Nanobody substitutions against a Microvirga phosphopantetheine attachment site

Target, a Microvirga phosphopantetheine attachment site (possibly one domain of a larger protein): MKSIFEANIARQVADLCKWISEDSITQIDANMSLTRDLGFDSMKLMQFFAGIEELYAGIALEEWFIAHSSGGRDTIGSVVRFVAGALPRAAAE

Starting nanobody: QLQLVESGGGLVQAGGSMRLSCAASRNIIIYIVGWHRQAPGKQRELVAKIRRRRTDYADSVKGRFTISRDNTKNTVYLQMNSLKVEDTAVYYCAATFFGRDEEYWGQGTQVTVSS

In silico complex, binder last:
Amino acid sequence: MKSIFEANIARQVADLCKWISEDSITQIDANMSLTRDLGFDSMKLMQFFAGIEELYAGIALEEWFIAHSSGGRDTIGSVVRFVAGALPRAAAE
Amino acid sequence: QLQLVESGGGLVQAGGSMRLSCAASRNIIIYIVGWHRQAPGKQRELVAKIRRRRTDYADSVKGRFTISRDNTKNTVYLQMNSLKVEDTAVYYCAATFFGRDEEYWGQGTQVTVSS
């Protein structure tokens, strides 16, 4: 149950990253860092933050990024866990 | 709830120029934004679209129209040069986020080209 929920978030996050990268990245896994491995500069990070907020209303990544910006800790898996933890467990489902 | 508002339309003589603006209610950096037009009695047609660094144009306007974006103002522009009577239409701004079918549309702005 938890892994299916996170797997759907991970798929959407990966698709957003590929779209931002204009298809220069074809393989994305949970351990890849946005800045170190995907090579996101400030413009691509802004696109990523805006894209996540569009996909998941009310989720802002700026504080998450500040906390994870060094040491390659800004990974896909870390984003997915943050988004999963911030989303309300949909009461209507 | 992205809102789009077009402006800049009006009356212009053939051969003239005009710039349309599409102001967005929030950051549109992740959207594909396009201009469409609909002349009386005709179907709405795509005129130009912009996605970050890539632009695409309808053949009928290539070399005469230029789409551009100002991210600091959340605004997309359509510069129209060498206007023809055939360019007379209501011009609409539209935006689409990848992975969705839904499009956001403005109310339209009238462009009338007189000879």
């Amino acid at each position: 149950m938890k892994s299916i929920f996170e797997a759907n978030i991970a798929r959407q996050v990966a698709d957003l990253c590929k779209w931002i990268s204009e298809d220069s990245i074809t393989q994305i896994d949970a351990n890849m860092s946005l800045t170190r491995d995907l090579g996101f500069d400030s413009m691509k990070l802004m696109q990523f933050f805006a894209g996540i907020e569009e996909l998941y209303a009310g989720i802002a990544l700026e504080e998450w990024f500040i906390a994870h910006s060094s040491g390659g800790r800004d990974t896909i898996g870390s984003v997915v866990r943050f988004v999963a933890g911030a989303l309300p467990r949909a009461a209507a489902e | 709830q992205l809102q789009l508002v077009e402006s800049g339309g009006g009356l212009v003589q053939a051969g003239g120029s005009m710039r349309l603006s599409c102001a967005a209610s929030r950051n549109i950096i992740i959207y594909i934004v396009g201009w469409h037009r609909q002349a009386p009695g005709k179907q709405r047609e795509l005129v130009a679209k912009i996605r970050r660094r890539r632009t695409d144009y309808a053949d009928s306007v290539k070399g005469r129209f230029t789409i551009s974006r100002d991210n600091t103002k959340n605004t997309v522009y359509l510069q129209m040069n060498s206007l023809k009577v055939e360019d007379t239409a209501v011009y609409y701004c539209a935006a689409t986020f990848f992975g969705r079918d839904e499009e956001y549309w403005g109310q339209g702005t009238q462009v009338t080209v007189s000879s």

The site is largely helical. One side presents target D15, L16 and W19, followed by the acidic loop residues E22 and D23; the other runs from target M43 through Q47, A50 and G51 to E54 and L55. The starting nanobody meets it with all three binding loops, CDR1, CDR2 and CDR3. Numbering is sequential along each chain and follows no antibody scheme.

All structures and effects here are computed from predictions of the interface, and none is measured. Each candidate is made from, and compared with, the template: the best design so far, initially the starting nanobody. Substitutions are always in the binder.

1. Problem: What do I30M in CDR1 and T96L in CDR3 do together? Solution: Computed binding goes down. Binder I30 rests against target L16, W19, I20 and Q47, whereas binder T96 has no lasting contact. The candidate cannot be placed reliably on the target, so there are no new contacts to explain the loss.

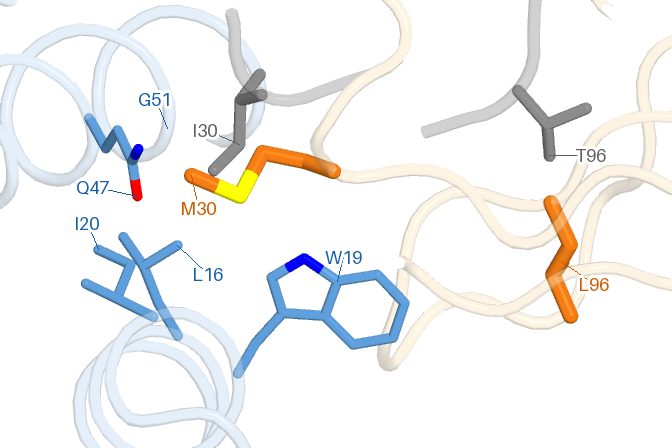
I30M and T96L near target L16, W19 and Q47, with old side chains in gray, new ones in orange and target residues in blue. Dashes in these pictures mark polar contacts in a single prediction; some don't hold up in repeat predictions, and the text doesn't count them.

2. Problem: How does the pair I29N in CDR1 and R51K in CDR2 fare? Solution: This is a far better predicted binder and becomes the template. Binder N29 keeps the isoleucine's contact with target Q47 but leaves M43, and binder K51 lies against target W19 as the arginine does. Among other shifts, binder N27 meets target Q47, and the salt bridge from binder R52 moves from target E22 to D23. A polar amide may suit the neighborhood of target Q47, but neither substitution can be credited separately.

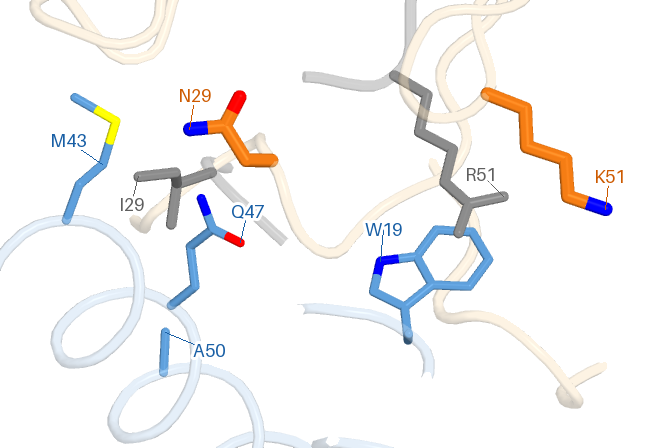
I29N and R51K with target W19, M43, Q47 and A50.

3. Problem: What follows from R52G in CDR2 with F98P in CDR3? Solution: Predicted affinity is much lower. In the template, binder R52 touches target W19 and E22 and pairs with D23, while binder F98 covers target D15, L16 and W19. No dependable binding arrangement emerges for the candidate. Glycine removes the charge and proline the aromatic ring, and either could also alter its loop's shape.

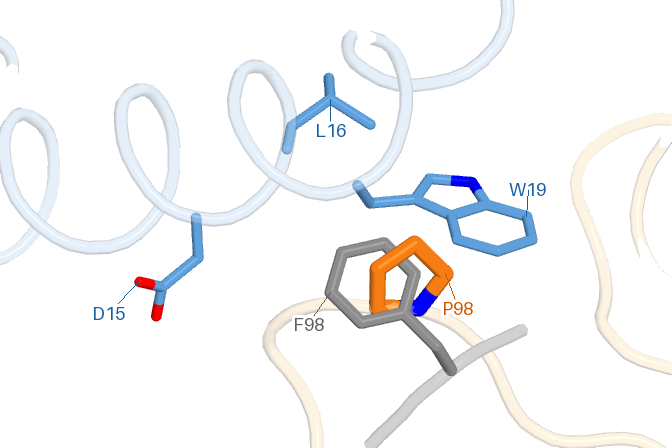
F98P with target D15, L16 and W19.

4. Problem: What is the effect of G99L alone, in CDR3? Solution: It is predicted to stabilize the complex and is carried forward. The glycine makes no consistent contact, whereas leucine reaches target D15 and L55. The added side chain probably helps by covering surface that glycine leaves unused.

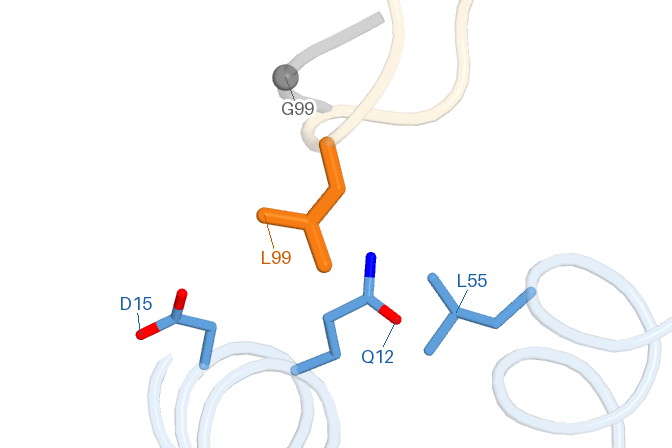
G99L with target Q12, D15 and L55.

5. Problem: How does a candidate with I30N and L99I compare? Solution: Computed binding goes up, and both substitutions enter the template. Binder I30 simply leans on target Q47 and A50, but asparagine hydrogen-bonds to the side chain and backbone of Q47. Binder N29 gains a backbone hydrogen bond to the same glutamine, and binder framework residue T72 meets target M43. Binder I99 keeps target D15 and lets go of L55. The polar network is a plausible source of the gain, although the pair does not isolate it.

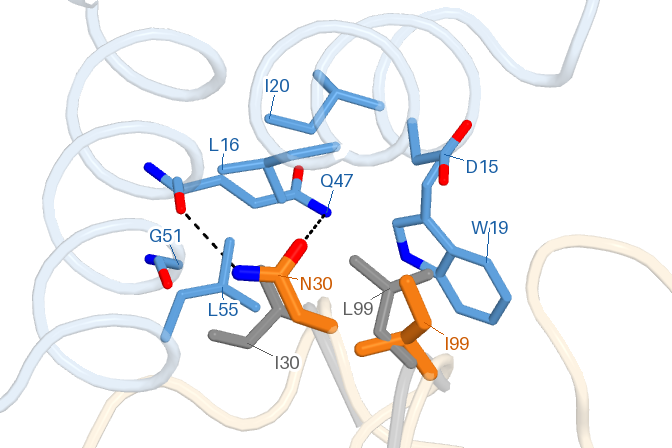
I30N and L99I with target D15, W19, Q47 and L55.

6. Problem: What happens with I99G and R100G in CDR3? Solution: The pair is computed to be unfavorable. Binder I99 touches target D15, and binder R100 forms a salt bridge with target E54 and hydrogen bonds to the backbone of E54 and L55. Neither glycine holds a contact. Losing those interactions probably accounts for the decline, perhaps along with greater loop flexibility.

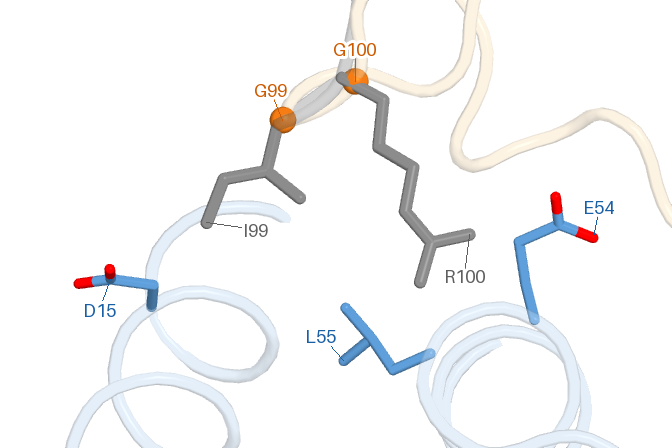
I99G and R100G with target D15, E54 and L55.

7. Problem: What do N29I and N30F do in CDR1? Solution: They give a far poorer predicted binder. Binder I29 keeps the backbone hydrogen bond to target W19 but loses that to Q47. Binder F30 settles against target L16, W19, A50 and G51, giving up the asparagine's hydrogen bonds to target Q47. The added nonpolar contact does not appear to make up for the lost polar network.

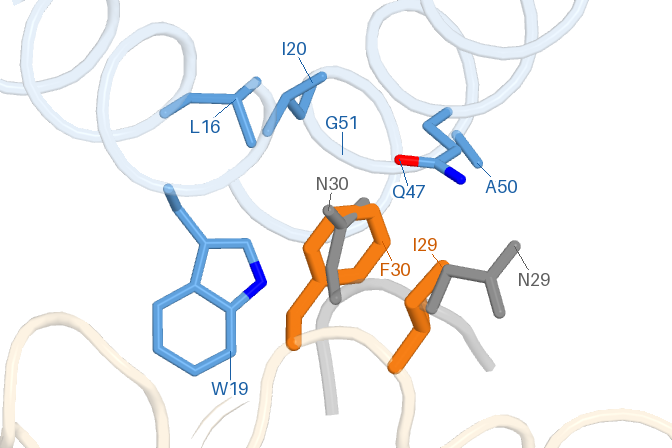
N29I and N30F with target L16, W19, Q47 and A50.

8. Problem: How does N30H combine with F98S? Solution: Computed binding goes down sharply. Binder H30 retains a hydrogen bond to the backbone of target Q47, though not to its side chain, and touches target W19, A50 and G51. Binder S98 only grazes target W19, where phenylalanine spans D15, L16 and W19. Both a looser hold on the glutamine and the missing ring may contribute.

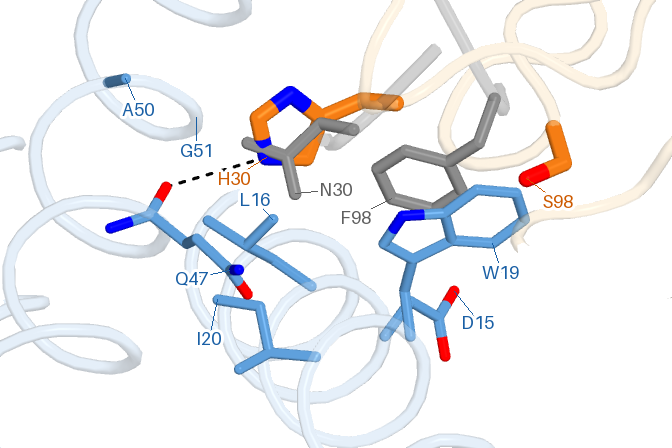
N30H and F98S with target D15, L16, W19 and Q47.

9. Problem: What does F98V do by itself? Solution: Predicted affinity is lower. Valine still meets target W19 but lacks the phenylalanine's contacts with target D15 and L16. Binder I99 picks up target Q12 and L16, without making good the loss. Since valine is also nonpolar, the size and flat shape of the ring seem to matter here.

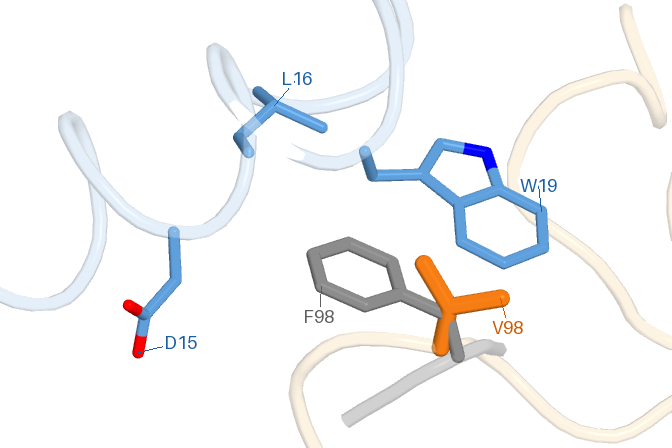
F98V with target D15, L16 and W19.

10. Problem: What is the result of N30S with I99V? Solution: The pair is predicted to destabilize the complex greatly. The template uses binder N30 to hydrogen-bond with target Q47 and binder I99 to touch target D15. Both replacements are smaller and might fall short of these partners, but the candidate's position is too uncertain to show this.

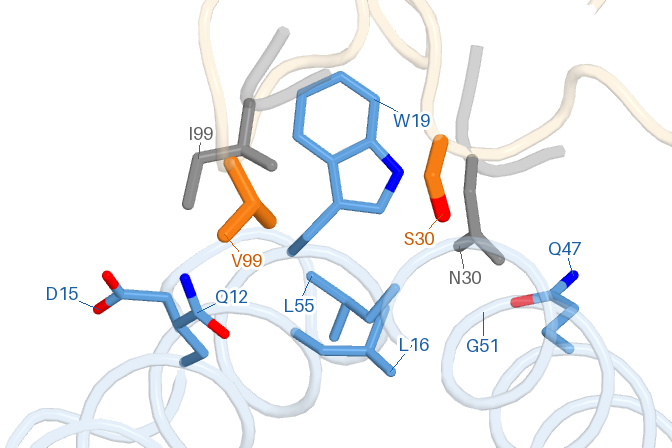
N30S and I99V with target D15, W19, Q47 and L55.

11. Problem: How do K51L and R52N in CDR2 affect the design? Solution: They are computed to be strongly unfavorable. Binder K51 and R52 both lie against target W19, and the arginine also reaches target E22 and D23. The candidate has no trustworthy placement. Removing positive charge beside the target's acidic loop is one possible cause.

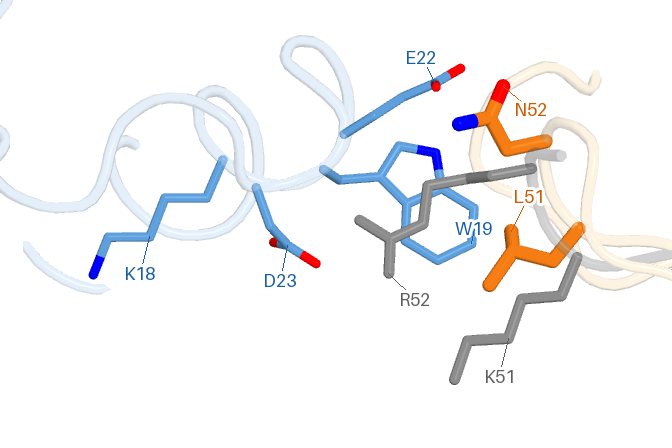
K51L and R52N, overlaid on the template's pose, with target K18, W19, E22 and D23.

12. Problem: What does the single substitution F97R in CDR3 do? Solution: Predicted affinity is far lower. Binder F97 lies across target G51, E54 and L55, where the glycine leaves room for a ring against the helix. Arginine might seem a partner for target E54, but the prediction yields no clear binding mode. A flexible, charged side chain probably fits this patch less well than a flat, nonpolar one.

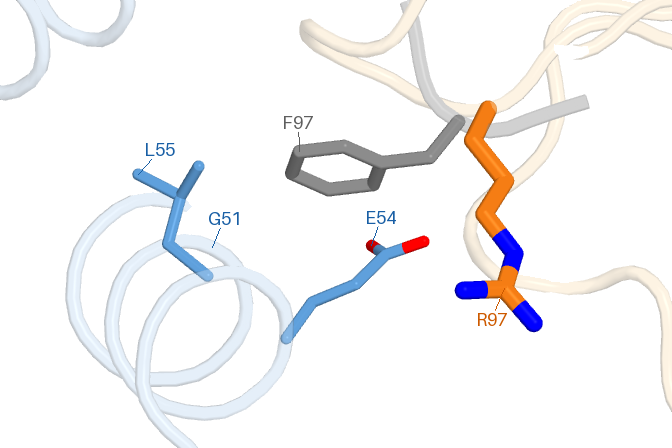
F97R with target G51, E54 and L55.

13. Problem: How does the candidate with R52W and F98I fare? Solution: It is a much poorer predicted binder. Binder W52 preserves contact with target W19 and E22 but cannot form the arginine's salt bridge to target D23. Binder I98 holds target W19 while losing D15 and L16. Each keeps only part of the original role, and their shares of the decline cannot be separated.

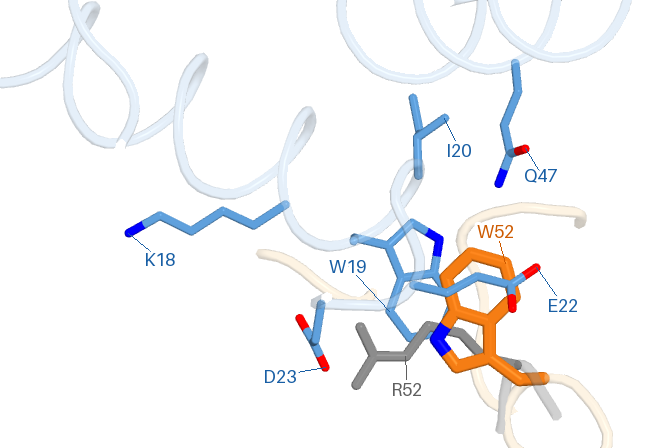
R52W with target W19, E22, D23 and Q47.

14. Problem: What happens when F98I is paired with R100I? Solution: Computed binding goes down steeply. Binder I98 again reaches only target W19. Binder I100 rests on target L55, in place of the arginine's salt bridge to target E54 and hydrogen bonds to the nearby backbone. Binder Y104 gains a hydrogen bond to target E54, apparently too little to compensate.

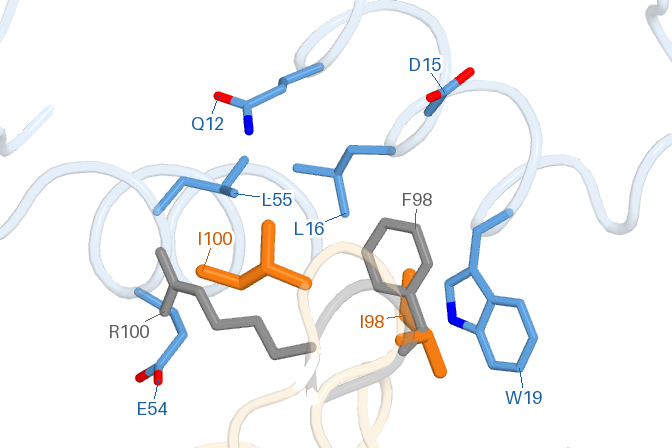
F98I and R100I with target L16, W19, E54 and L55.

15. Problem: What is the effect of R52Q alone? Solution: It is predicted to destabilize the complex. Glutamine stays against target W19 and E22 and adds hydrogen bonds to target W19 and Q47, but the salt bridge with target D23 disappears. This suggests that positive charge is worth more here than extra neutral hydrogen bonds.

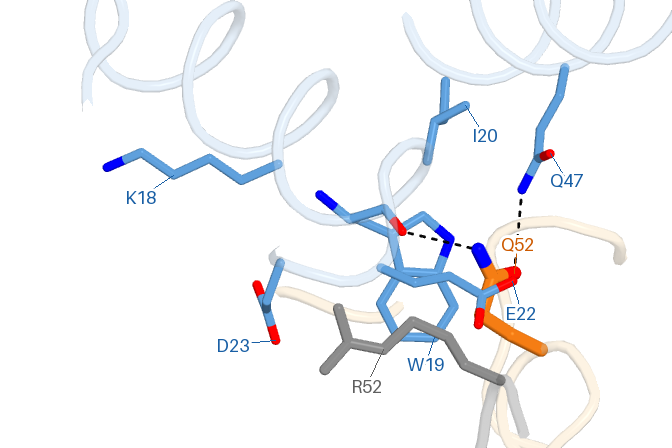
R52Q with target W19, E22, D23 and Q47.

16. Problem: What do K51V and R100L do together? Solution: Predicted affinity is much lower. Binder K51 contacts target W19 on one side of the site, and binder R100 holds target E54 and L55 on the other. Both replacements are shorter and uncharged, which may weaken both sides, although the modelled complex is too uncertain to reveal new contacts.

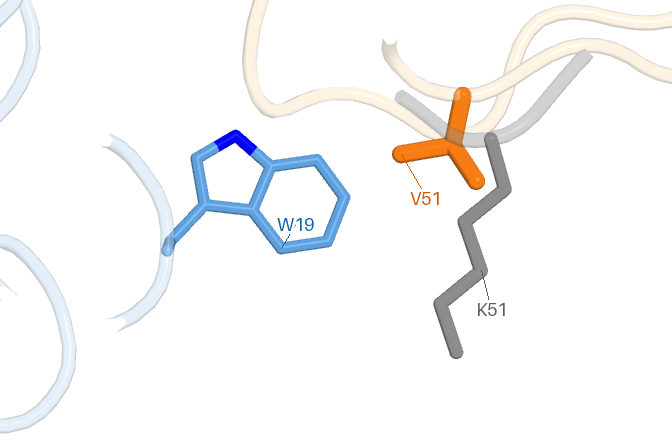
K51V, overlaid on the template's pose, with target W19.

17. Problem: How does N30M with F98I compare with the template? Solution: The combination is computed to be highly unfavorable. Binder M30 touches target L16 and G51 instead of hydrogen-bonding to Q47, and binder N29 loses that glutamine too. Binder I98 keeps only target W19 of the ring's partners. The loss probably reflects disturbances in both CDR1 and CDR3.

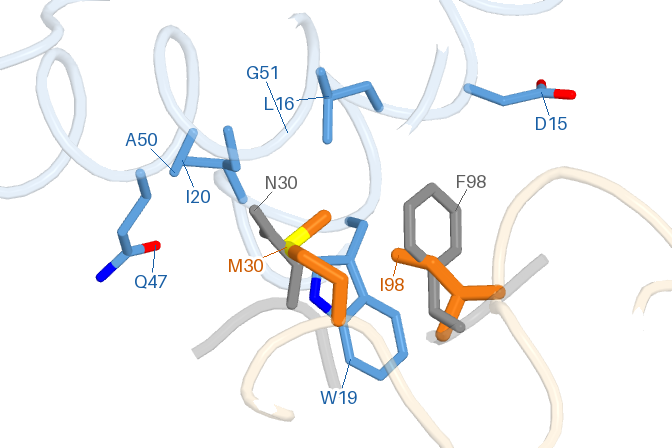
N30M and F98I with target L16, W19, Q47 and G51.

The best design overall is candidate 5, which differs from the start by I29N, I30N, R51K and G99I. It is a far better predicted binder than the starting nanobody, and its interface is modelled with confidence.

Final sequence: QLQLVESGGGLVQAGGSMRLSCAASRNINNYIVGWHRQAPGKQRELVAKIKRRRTDYADSVKGRFTISRDNTKNTVYLQMNSLKVEDTAVYYCAATFFIRDEEYWGQGTQVTVSS

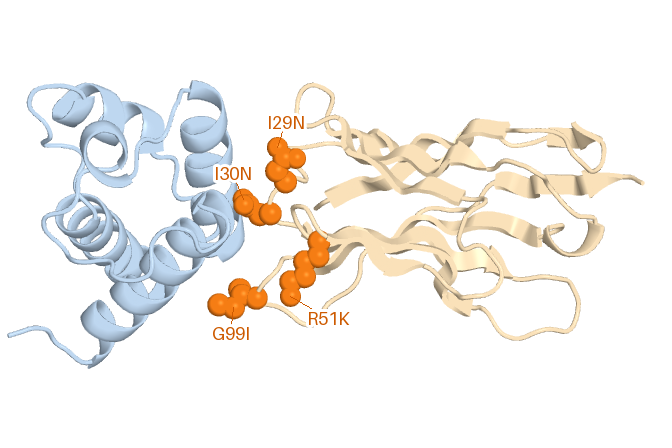
The whole final complex, with the target in pale blue, the binder in pale orange and side chains that differ from the start as orange spheres.

The predictions favor a binder that matches each part of this site with different chemistry. Against the helices, they favor aromatic rings in CDR3: binder F97 over target G51, E54 and L55, and binder F98 over target D15, L16 and W19. Single substitutions support both. Beside them, binder position 99 does better with a sizeable nonpolar side chain, leucine or isoleucine, reaching target D15.

Around target Q47, the predictions favor small amides, binder N29 and N30, with N30 hydrogen-bonding to the glutamine's side chain and backbone. These positions change only in paired substitutions, so their individual importance is less certain.

At the acidic edges, they favor positive charge. Binder R52 pairs with target D23, and binder R100 with target E54, while binder K51 rests on target W19; of these, only R52 is tested alone. Binder R53 bridges to target E22, and binder R26 and Y31 also engage target E54, though no candidate varies them.

For predicted affinity, the changes to avoid are shrinking binder F98, putting arginine in place of binder F97, neutralizing the arginines that face the acidic residues, and trading the hydrogen bonds to target Q47 for nonpolar bulk.